# Mutating an antibody Fv against an XRE family regulator

The surface covered in this exercise was a helical stretch and the short loop after it, a mixture of charged and nonpolar side chains. It belonged to an XRE family transcriptional regulator from Bifidobacterium pseudolongum.

Target sequence, possibly a single domain: MSETTTVSFRTDREVKEEAKALFESMGMDLSTALNVFLRQSILDNGMPFTIMRERPANIKARRQVDSA

Starting Fv: VH: QVQLVQSGAEVRKPGASVKVSCKASGDSINYEPFSWVRQAPGQGLEWMGSILSVLDITAYAQKFQGRVTITADESTSTAYMELSSLRSEDTAIYYCARLDFGKLAWGSWGKGTLVTVSS VL: DIQMTQSPSTLSASIGDRVTITCRASEGIFIFSAWYQQKPGKAPKLLIYKASRLQSGAPSRFSGSGSGTDFTLTISSLQPDDFATYYCQQAYKRPQTFGGGTKLEIK

Predicted complex (target, then binder):
Amino acid sequence: MSETTTVSFRTDREVKEEAKALFESMGMDLSTALNVFLRQSILDNGMPFTIMRERPANIKARRQVDSA
Amino acid sequence: QVQLVQSGAEVRKPGASVKVSCKASGDSINYEPFSWVRQAPGQGLEWMGSILSVLDITAYAQKFQGRVTITADESTSTAYMELSSLRSEDTAIYYCARLDFGKLAWGSWGKGTLVTVSS
Amino acid sequence: DIQMTQSPSTLSASIGDRVTITCRASEGIFIFSAWYQQKPGKAPKLLIYKASRLQSGAPSRFSGSGSGTDFTLTISSLQPDDFATYYCQQAYKRPQTFGGGTKLEIK
Repeated sequence: MSETTTVSFRTDREVKEEAKALFESMGMDLSTALNVFLRQSILDNGMPFTIMRERPANIKARRQVDSA
Repeated sequence: QVQLVQSGAEVRKPGASVKVSCKASGDSINYEPFSWVRQAPGQGLEWMGSILSVLDITAYAQKFQGRVTITADESTSTAYMELSSLRSEDTAIYYCARLDFGKLAWGSWGKGTLVTVSS
Repeated sequence: DIQMTQSPSTLSASIGDRVTITCRASEGIFIFSAWYQQKPGKAPKLLIYKASRLQSGAPSRFSGSGSGTDFTLTISSLQPDDFATYYCQQAYKRPQTFGGGTKLEIK
């Protein structure tokens, strides 16, 4: 049987609440979504998505992030 | 601009099952959640459950847990809702609806499928 | 489950009136509410998302407001096309429940 432990971190409240609502709309708890991220990162040996930064000139033109 | 085309009306007897389909025209169904919402005659809207097929995730309202199965066929861009052990109070219009992630709201709806359960 | 208590259940109003419909969540949902319009024999149509954002194509006389537990839909000047049933929905936590509806009738 696997042992479990708690991970805690601080983040912006508005980011947390919107992310929670987003993952709930996908059928997941926020904790489930974060565990998926951790496991996928381990499988990919890195970040499981393309990291993008928005520049002021590109604020209106977002591209879909490729999924892992 | 996605259109959701639902299967035709169904009549069933109590105790039977029914399976309703919802085809998404013009887009794949696998990257956005699809939900099933029902409306009994003269009543309000009731969320039944959802599927996000790219992650193989389903979720069900507790009231329907054990009686509803929501699936998707990615090759035909079609979602399905099957409701078993039908009762007369399951008579309703069953809608499929697609979530818009940027809005966190259901922006596209099928026209509904009437399911009548009668002896 | 989060309950969405919508009031009034029926509202009679005249063309040109300002109409307000309210919805209260049983626990905080931040800004994650939506409003839908439904006409007889038709599917619901999204009007407002994230409490106050107007859906593309919805008439500008519709507006939404609120955060936390208390939300409102306002029609600034009622038109004939607005006689319908209106539903709020919370989009914060599963199951994403609907309010009981408000039937808006011509006076």

H: and L: mark the antibody's heavy and light chains, each numbered sequentially, and residues without a prefix are the target's. All structures and binding outcomes were computed, and none was checked by experiment. Each step was compared with the parent sequence, the best design up to that point. The starting Fv had no reliable pose.

## Step 1: H:F101L

H:F101L left predicted binding about the same. With either side chain in this CDR-H3 position, the model could not place the antibody confidently, so there were no contacts to compare. The parent stayed.

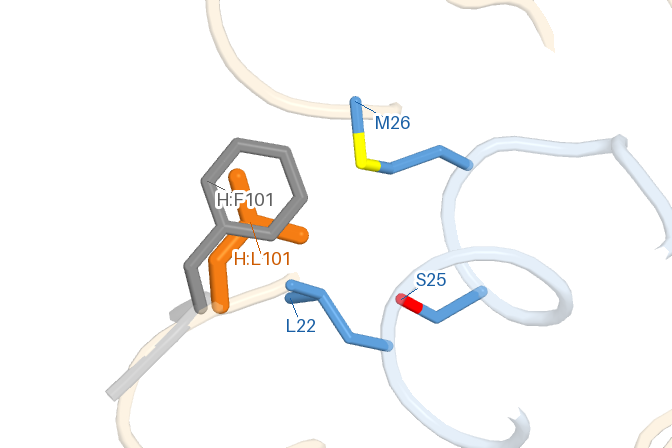
H:F101L near L22, S25 and M26, with the old side chain gray, the new one orange and target residues blue. Only one of the repeated predictions is pictured each time, with dashes for its possible hydrogen bonds; the text follows the consensus of the predictions, so the two can differ.

## Step 2: L:Q96F

L:Q96F was predicted to improve binding and was adopted. A defined pose emerged, with the CDR-L3 phenylalanine against E24 and S25. An aromatic ring can cover the carbon portions of polar side chains, and it probably offered a firmer surface than flexible glutamine.

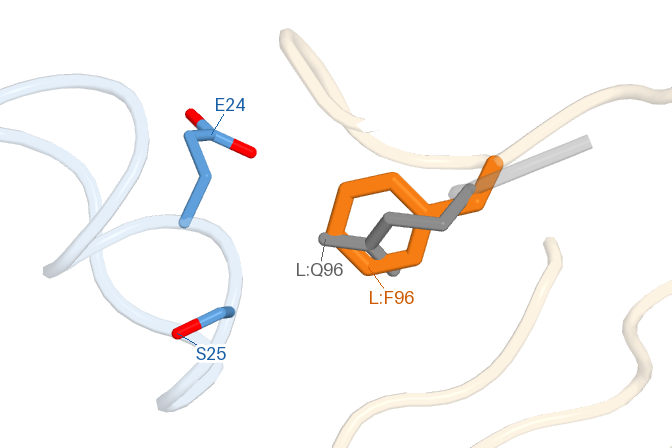
L:Q96F with E24 and S25.

## Step 3: H:L99N

H:L99N scored level with the parent and was not kept. Leucine in CDR-H3 had rested on S25, which asparagine only grazed. H:P33 gained contact with S25 and M26, while H:F101 traded L22 and M26 for K60. These gains and losses may have cancelled.

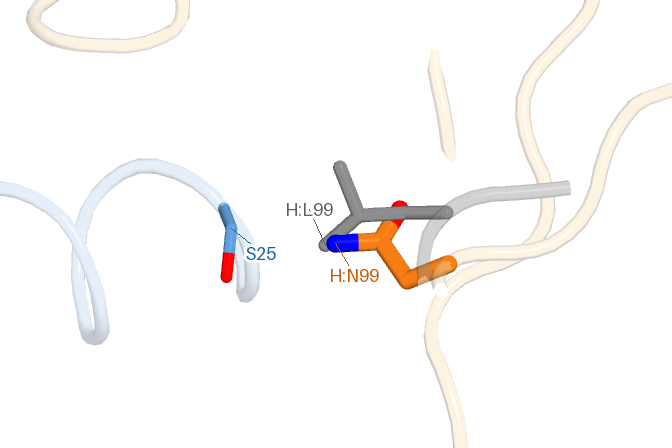
H:L99N beside S25.

## Step 4: H:I57L, H:F101L, L:F32Q

The combination of H:I57L, H:F101L and L:F32Q was computed to be unfavorable and was dropped. In the parent, H:I57 had lain against G27 and M28, H:F101 against L22 and M26, and L:F32 across E17, E18 and A21. Altering these nonpolar contacts together left no dependable pose, and the blame could not be divided.

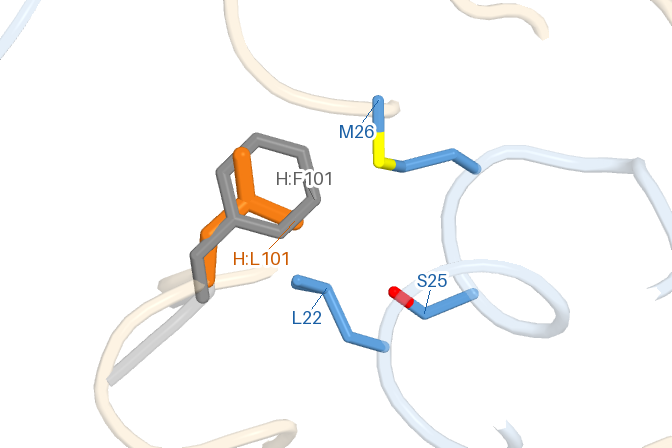
H:F101L with L22, S25 and M26.

## Step 5: H:F101Y, H:L104V, L:F32L, L:A91V

With H:F101Y, H:L104V, L:F32L and L:A91V, the Fv was far less likely to bind, by the model, and the parent stood. H:L104 had covered A21 and L22, and L:A91 had brushed A21, so all four positions faced the same nonpolar patch. The pose became uncertain, perhaps because even conservative swaps, made together, spoiled the fit.

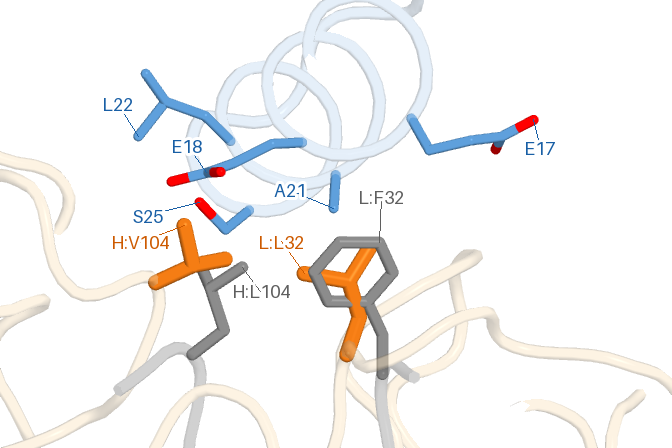
L:F32L and H:L104V with E17, E18, A21, L22 and S25.

## Step 6: H:L52F, H:I57M, H:L99D

H:L52F, H:I57M and H:L99D together scored far below the parent and were discarded. The old residues had touched M26, G27 with M28, and S25, respectively, but the variant had no settled placement. Aspartate may have been costly near an acidic helix, although no mutation was isolated.

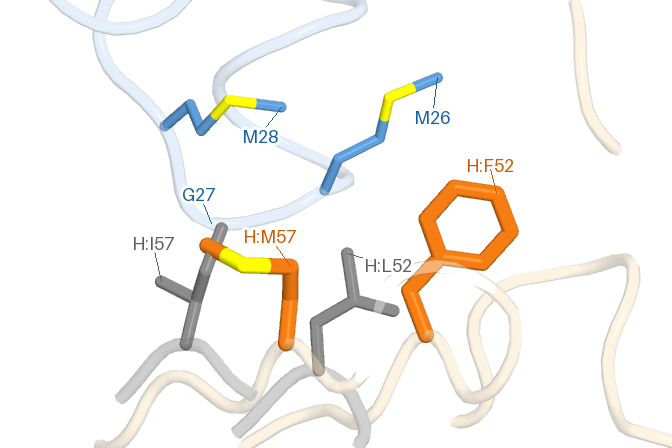
H:I57M and H:L52F with M26, G27 and M28.

## Step 7: H:L52G

H:L52G alone was predicted to impair binding severely and was rejected. The CDR-H2 leucine had packed against M26. Glycine removed that side chain and could have loosened the backbone, either of which might explain the loss of a reliable pose.

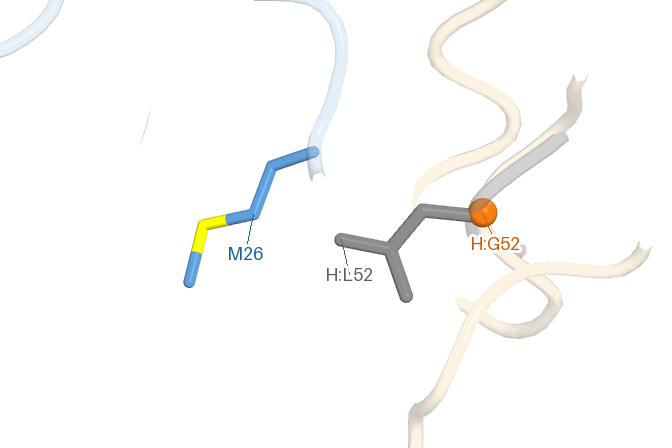
H:L52G near M26, with the variant overlaid on the parent's pose.

## Step 8: H:I57P

H:I57P was computed to be strongly unfavorable, so the parent remained. Isoleucine had fitted against G27 and M28 in the target loop, whereas the proline variant could not be confidently placed. Proline has a shorter reach and restricts the backbone, so it may have distorted CDR-H2.

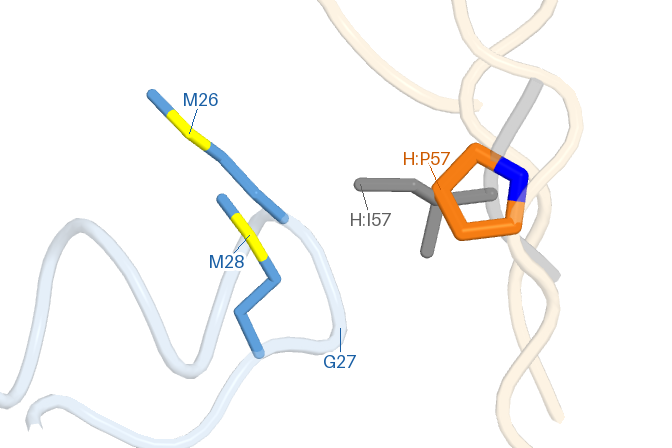
H:I57P near M26, G27 and M28, with the variant overlaid on the parent's pose.

## Step 9: L:K93E

L:K93E made the Fv more likely to bind, by the model, and was carried forward. The CDR-L3 lysine had only skimmed K20 and E24, while glutamate formed a salt bridge with K20. Replacing a like charge with an opposite one plausibly outweighed the weakened contact between H:L99 and S25.

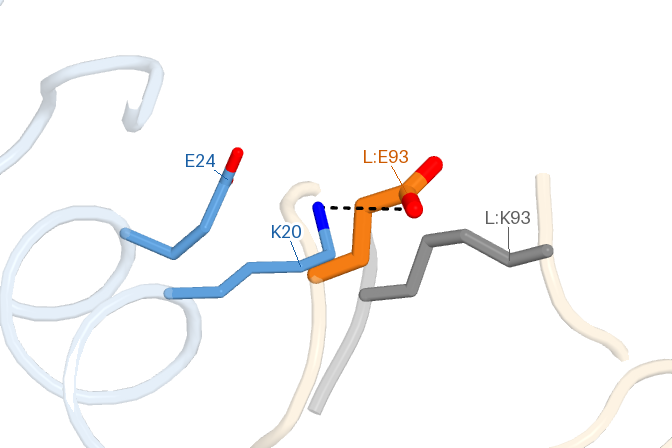
L:K93E with K20 and E24.

## Step 10: H:L55Y, H:L99R, L:Y92H

The variant with H:L55Y, H:L99R and L:Y92H scored below the parent and was set aside. H:Y55 contacted M26 more fully than leucine had, and H:R99 hydrogen-bonded to S25 but approached the similarly charged R63. L:H92 kept tyrosine's hydrogen bond to E17 and contact with K20, yet lost its packing against E17. H:F101 also left L22 and M26. Repulsion and lost packing may have outweighed the gains, which included a backbone hydrogen bond between H:Y31 and R63.

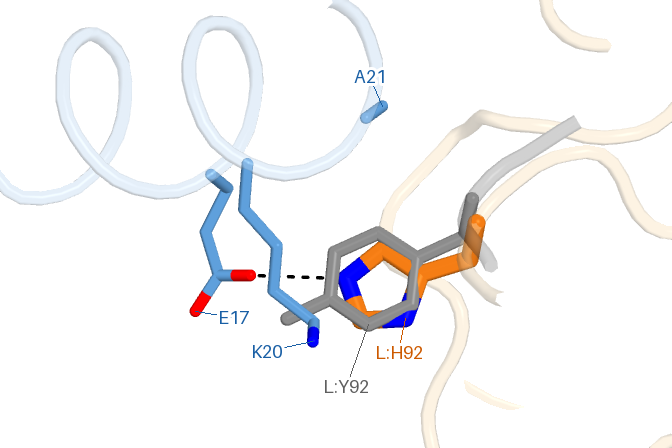
L:Y92H with E17, K20 and A21.

## Step 11: H:A59L, H:F101K, L:F32G, L:Y92R

H:A59L, H:F101K, L:F32G and L:Y92R were jointly predicted to impair binding greatly and were not retained. H:A59 had been marginal, just reaching G27, but the other mutations removed aromatic rings from the helix contact. No clear pose survived. Lysine seemed a poor match for L22 and M26, and glycine could not cover A21, though their separate costs were unknown.

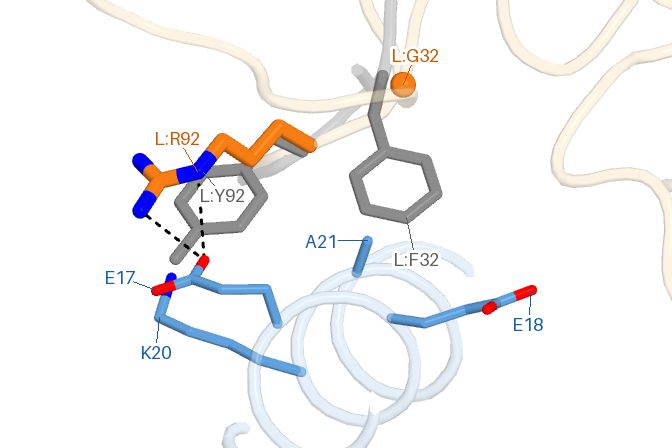
L:Y92R and L:F32G with E17, E18, K20 and A21.

## Step 12: H:L52W, H:I57Y, L:F32R, L:Y92Q

Combining H:L52W, H:I57Y, L:F32R and L:Y92Q was computed to be highly unfavorable, and the parent was kept. Bulkier residues replaced those touching M26, G27 and M28, while the light chain lost its rings along E17 to A21. Arginine might have seemed suited to the nearby glutamates, but this set gave no trustworthy pose.

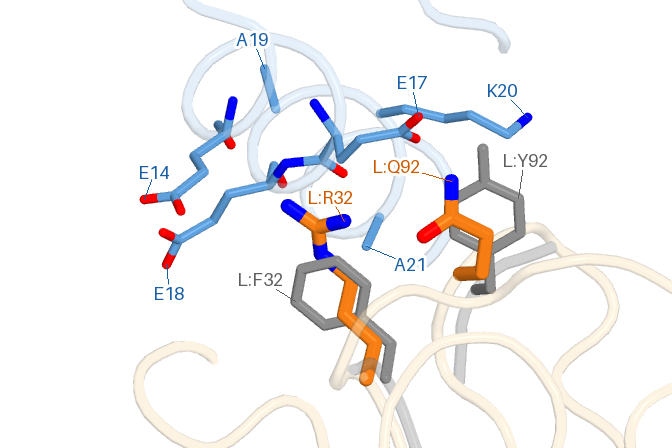
L:F32R and L:Y92Q near E14 and E17 through A21, with the variant overlaid on the parent's pose.

## Step 13: H:F34I, H:V54K, H:L99N

The Fv carrying H:F34I, H:V54K and H:L99N scored above the parent and replaced it. Neither H:34 nor H:54 touched the target consistently before or after, H:99 still only grazed S25, and H:F101 lost L22 and M26. The contacts did not explain the gain.

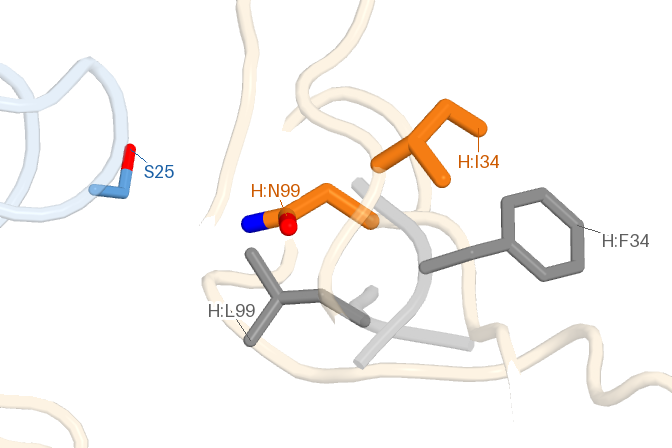
H:L99N and H:F34I, with S25 drawn.

## Step 14: L:F30V, L:F32Y, L:R94F

L:F30V, L:F32Y and L:R94F made binding much less likely, by the model, and were abandoned. L:F30 had covered E14 and E17, next to L:F32. L:R94 had made a salt bridge and a backbone hydrogen bond with E24, hydrogen-bonded to the G27 backbone, and leaned on G27 and M28. Phenylalanine could not supply arginine's polar side-chain bonds, making it a plausible but unproven cause of the unresolved pose.

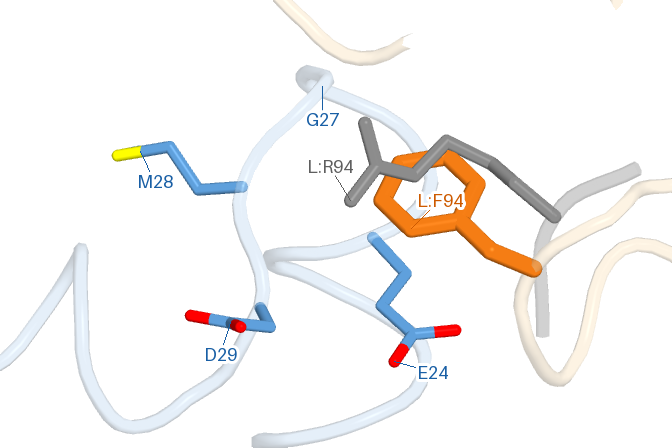
L:R94F with E24, G27, M28 and D29.

## Step 15: H:D27S, H:Y31D, H:N99A, L:F30Y

H:D27S, H:Y31D, H:N99A and L:F30Y were computed to be roughly neutral and were not adopted. L:Y30 kept phenylalanine's contact with E17 and now hydrogen-bonded to E14. H:31 lost its hydrogen bond and packing with D66, H:99 its faint touch on S25, and H:E32 a salt bridge with R63. H:27 had no steady contact in either form. The lost interactions were perhaps dispensable, or offset by the new bond.

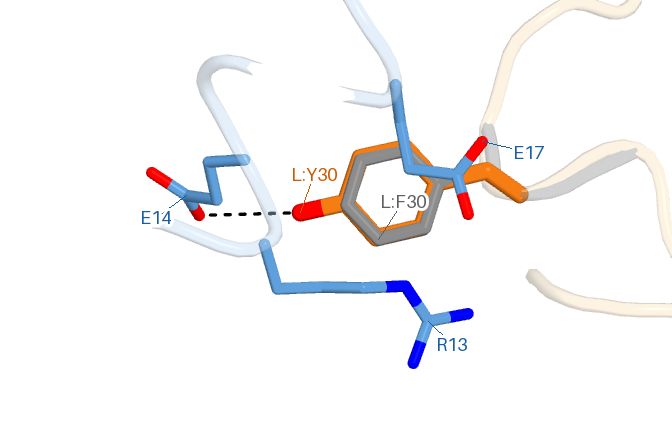
L:F30Y with R13, E14 and E17, with the old binder overlaid on the new pose.

## Step 16: H:N30Y, H:L52F, H:G102N, L:A91L

The set H:N30Y, H:L52F, H:G102N and L:A91L was predicted to improve binding and became the parent sequence. H:F52 took over leucine's contact with M26, L:91 still just brushed A21, and H:30 and H:102 remained without steady contacts. Elsewhere, H:N99 gained a hydrogen bond to S25 and H:F101 returned to L22 and M26, suggesting an indirect adjustment of CDR-H3. H:L52F had also appeared in step 6, so that result had not ruled out phenylalanine here.

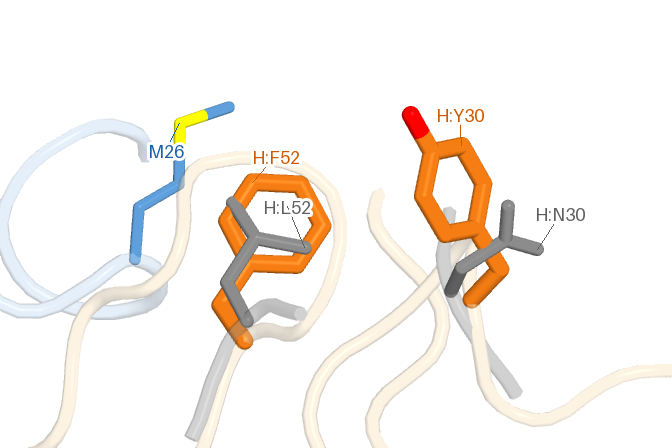
H:L52F and H:N30Y, with M26 drawn.

## Step 17: H:E32Y, H:F101L, H:W106H

Predicted binding hardly moved with H:E32Y, H:F101L and H:W106H, and the parent stayed. H:32 and H:106 had no consistent target contact before or after. Leucine at H:101 reached L22 and M26 as phenylalanine had, suggesting that a ring was not essential. New contacts from H:L55 to M26 and from L:R94 to E24 brought no clear benefit.

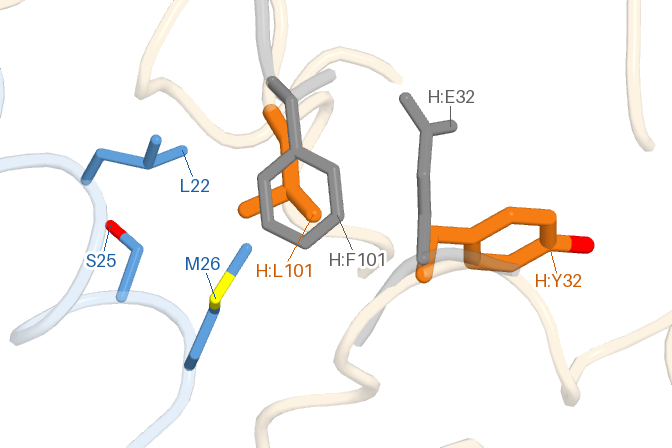
H:F101L and H:E32Y with L22, S25 and M26.

## What the predictions favored

The best design came from step 16 and accumulated the mutations of steps 2, 9, 13 and 16. It scored far above the starting Fv, although its predicted interface was only moderately confident.

Final Fv: VH: QVQLVQSGAEVRKPGASVKVSCKASGDSIYYEPISWVRQAPGQGLEWMGSIFSKLDITAYAQKFQGRVTITADESTSTAYMELSSLRSEDTAIYYCARNDFNKLAWGSWGKGTLVTVSS VL: DIQMTQSPSTLSASIGDRVTITCRASEGIFIFSAWYQQKPGKAPKLLIYKASRLQSGAPSRFSGSGSGTDFTLTISSLQPDDFATYYCQQLYERPFTFGGGTKLEIK

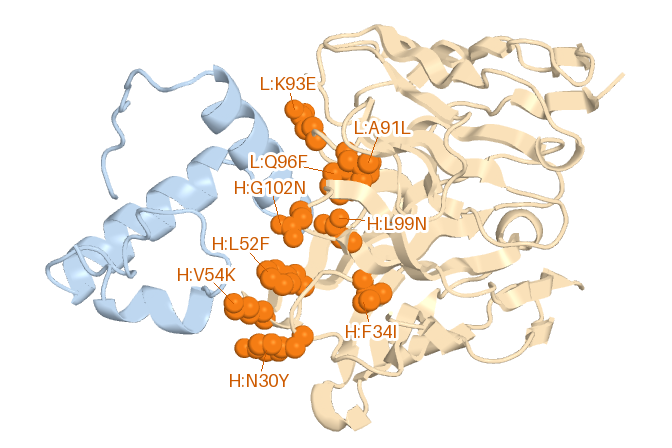
The final complex, with the target pale blue, the binder pale orange and side chains that differ from the start as orange spheres.

The predictions favored nonpolar cover for A21, L22 and M26 through M28. H:L104, phenylalanine or leucine at H:101, leucine or phenylalanine at H:52, and H:I57 supplied it. Along the charged part of the helix they favored aromatic rings: L:F30 over R13, E14 and E17, L:F32 over E17, E18 and A21, L:Y92 at E17 and K20, and L:F96 against E24.

Charges in the favored design had specific partners: L:K50 with E18, L:E93 with K20 and L:R94 with E24. H:N99 hydrogen-bonded to S25, though that position tolerated other uncharged residues. The clearest things to avoid were glycine at H:52, proline at H:57 and lysine at L:93. Replacing L:F32 or L:R94, or putting a charge at H:99 or H:101, also accompanied poorer predicted binding, but only in combinations, so those warnings were less certain.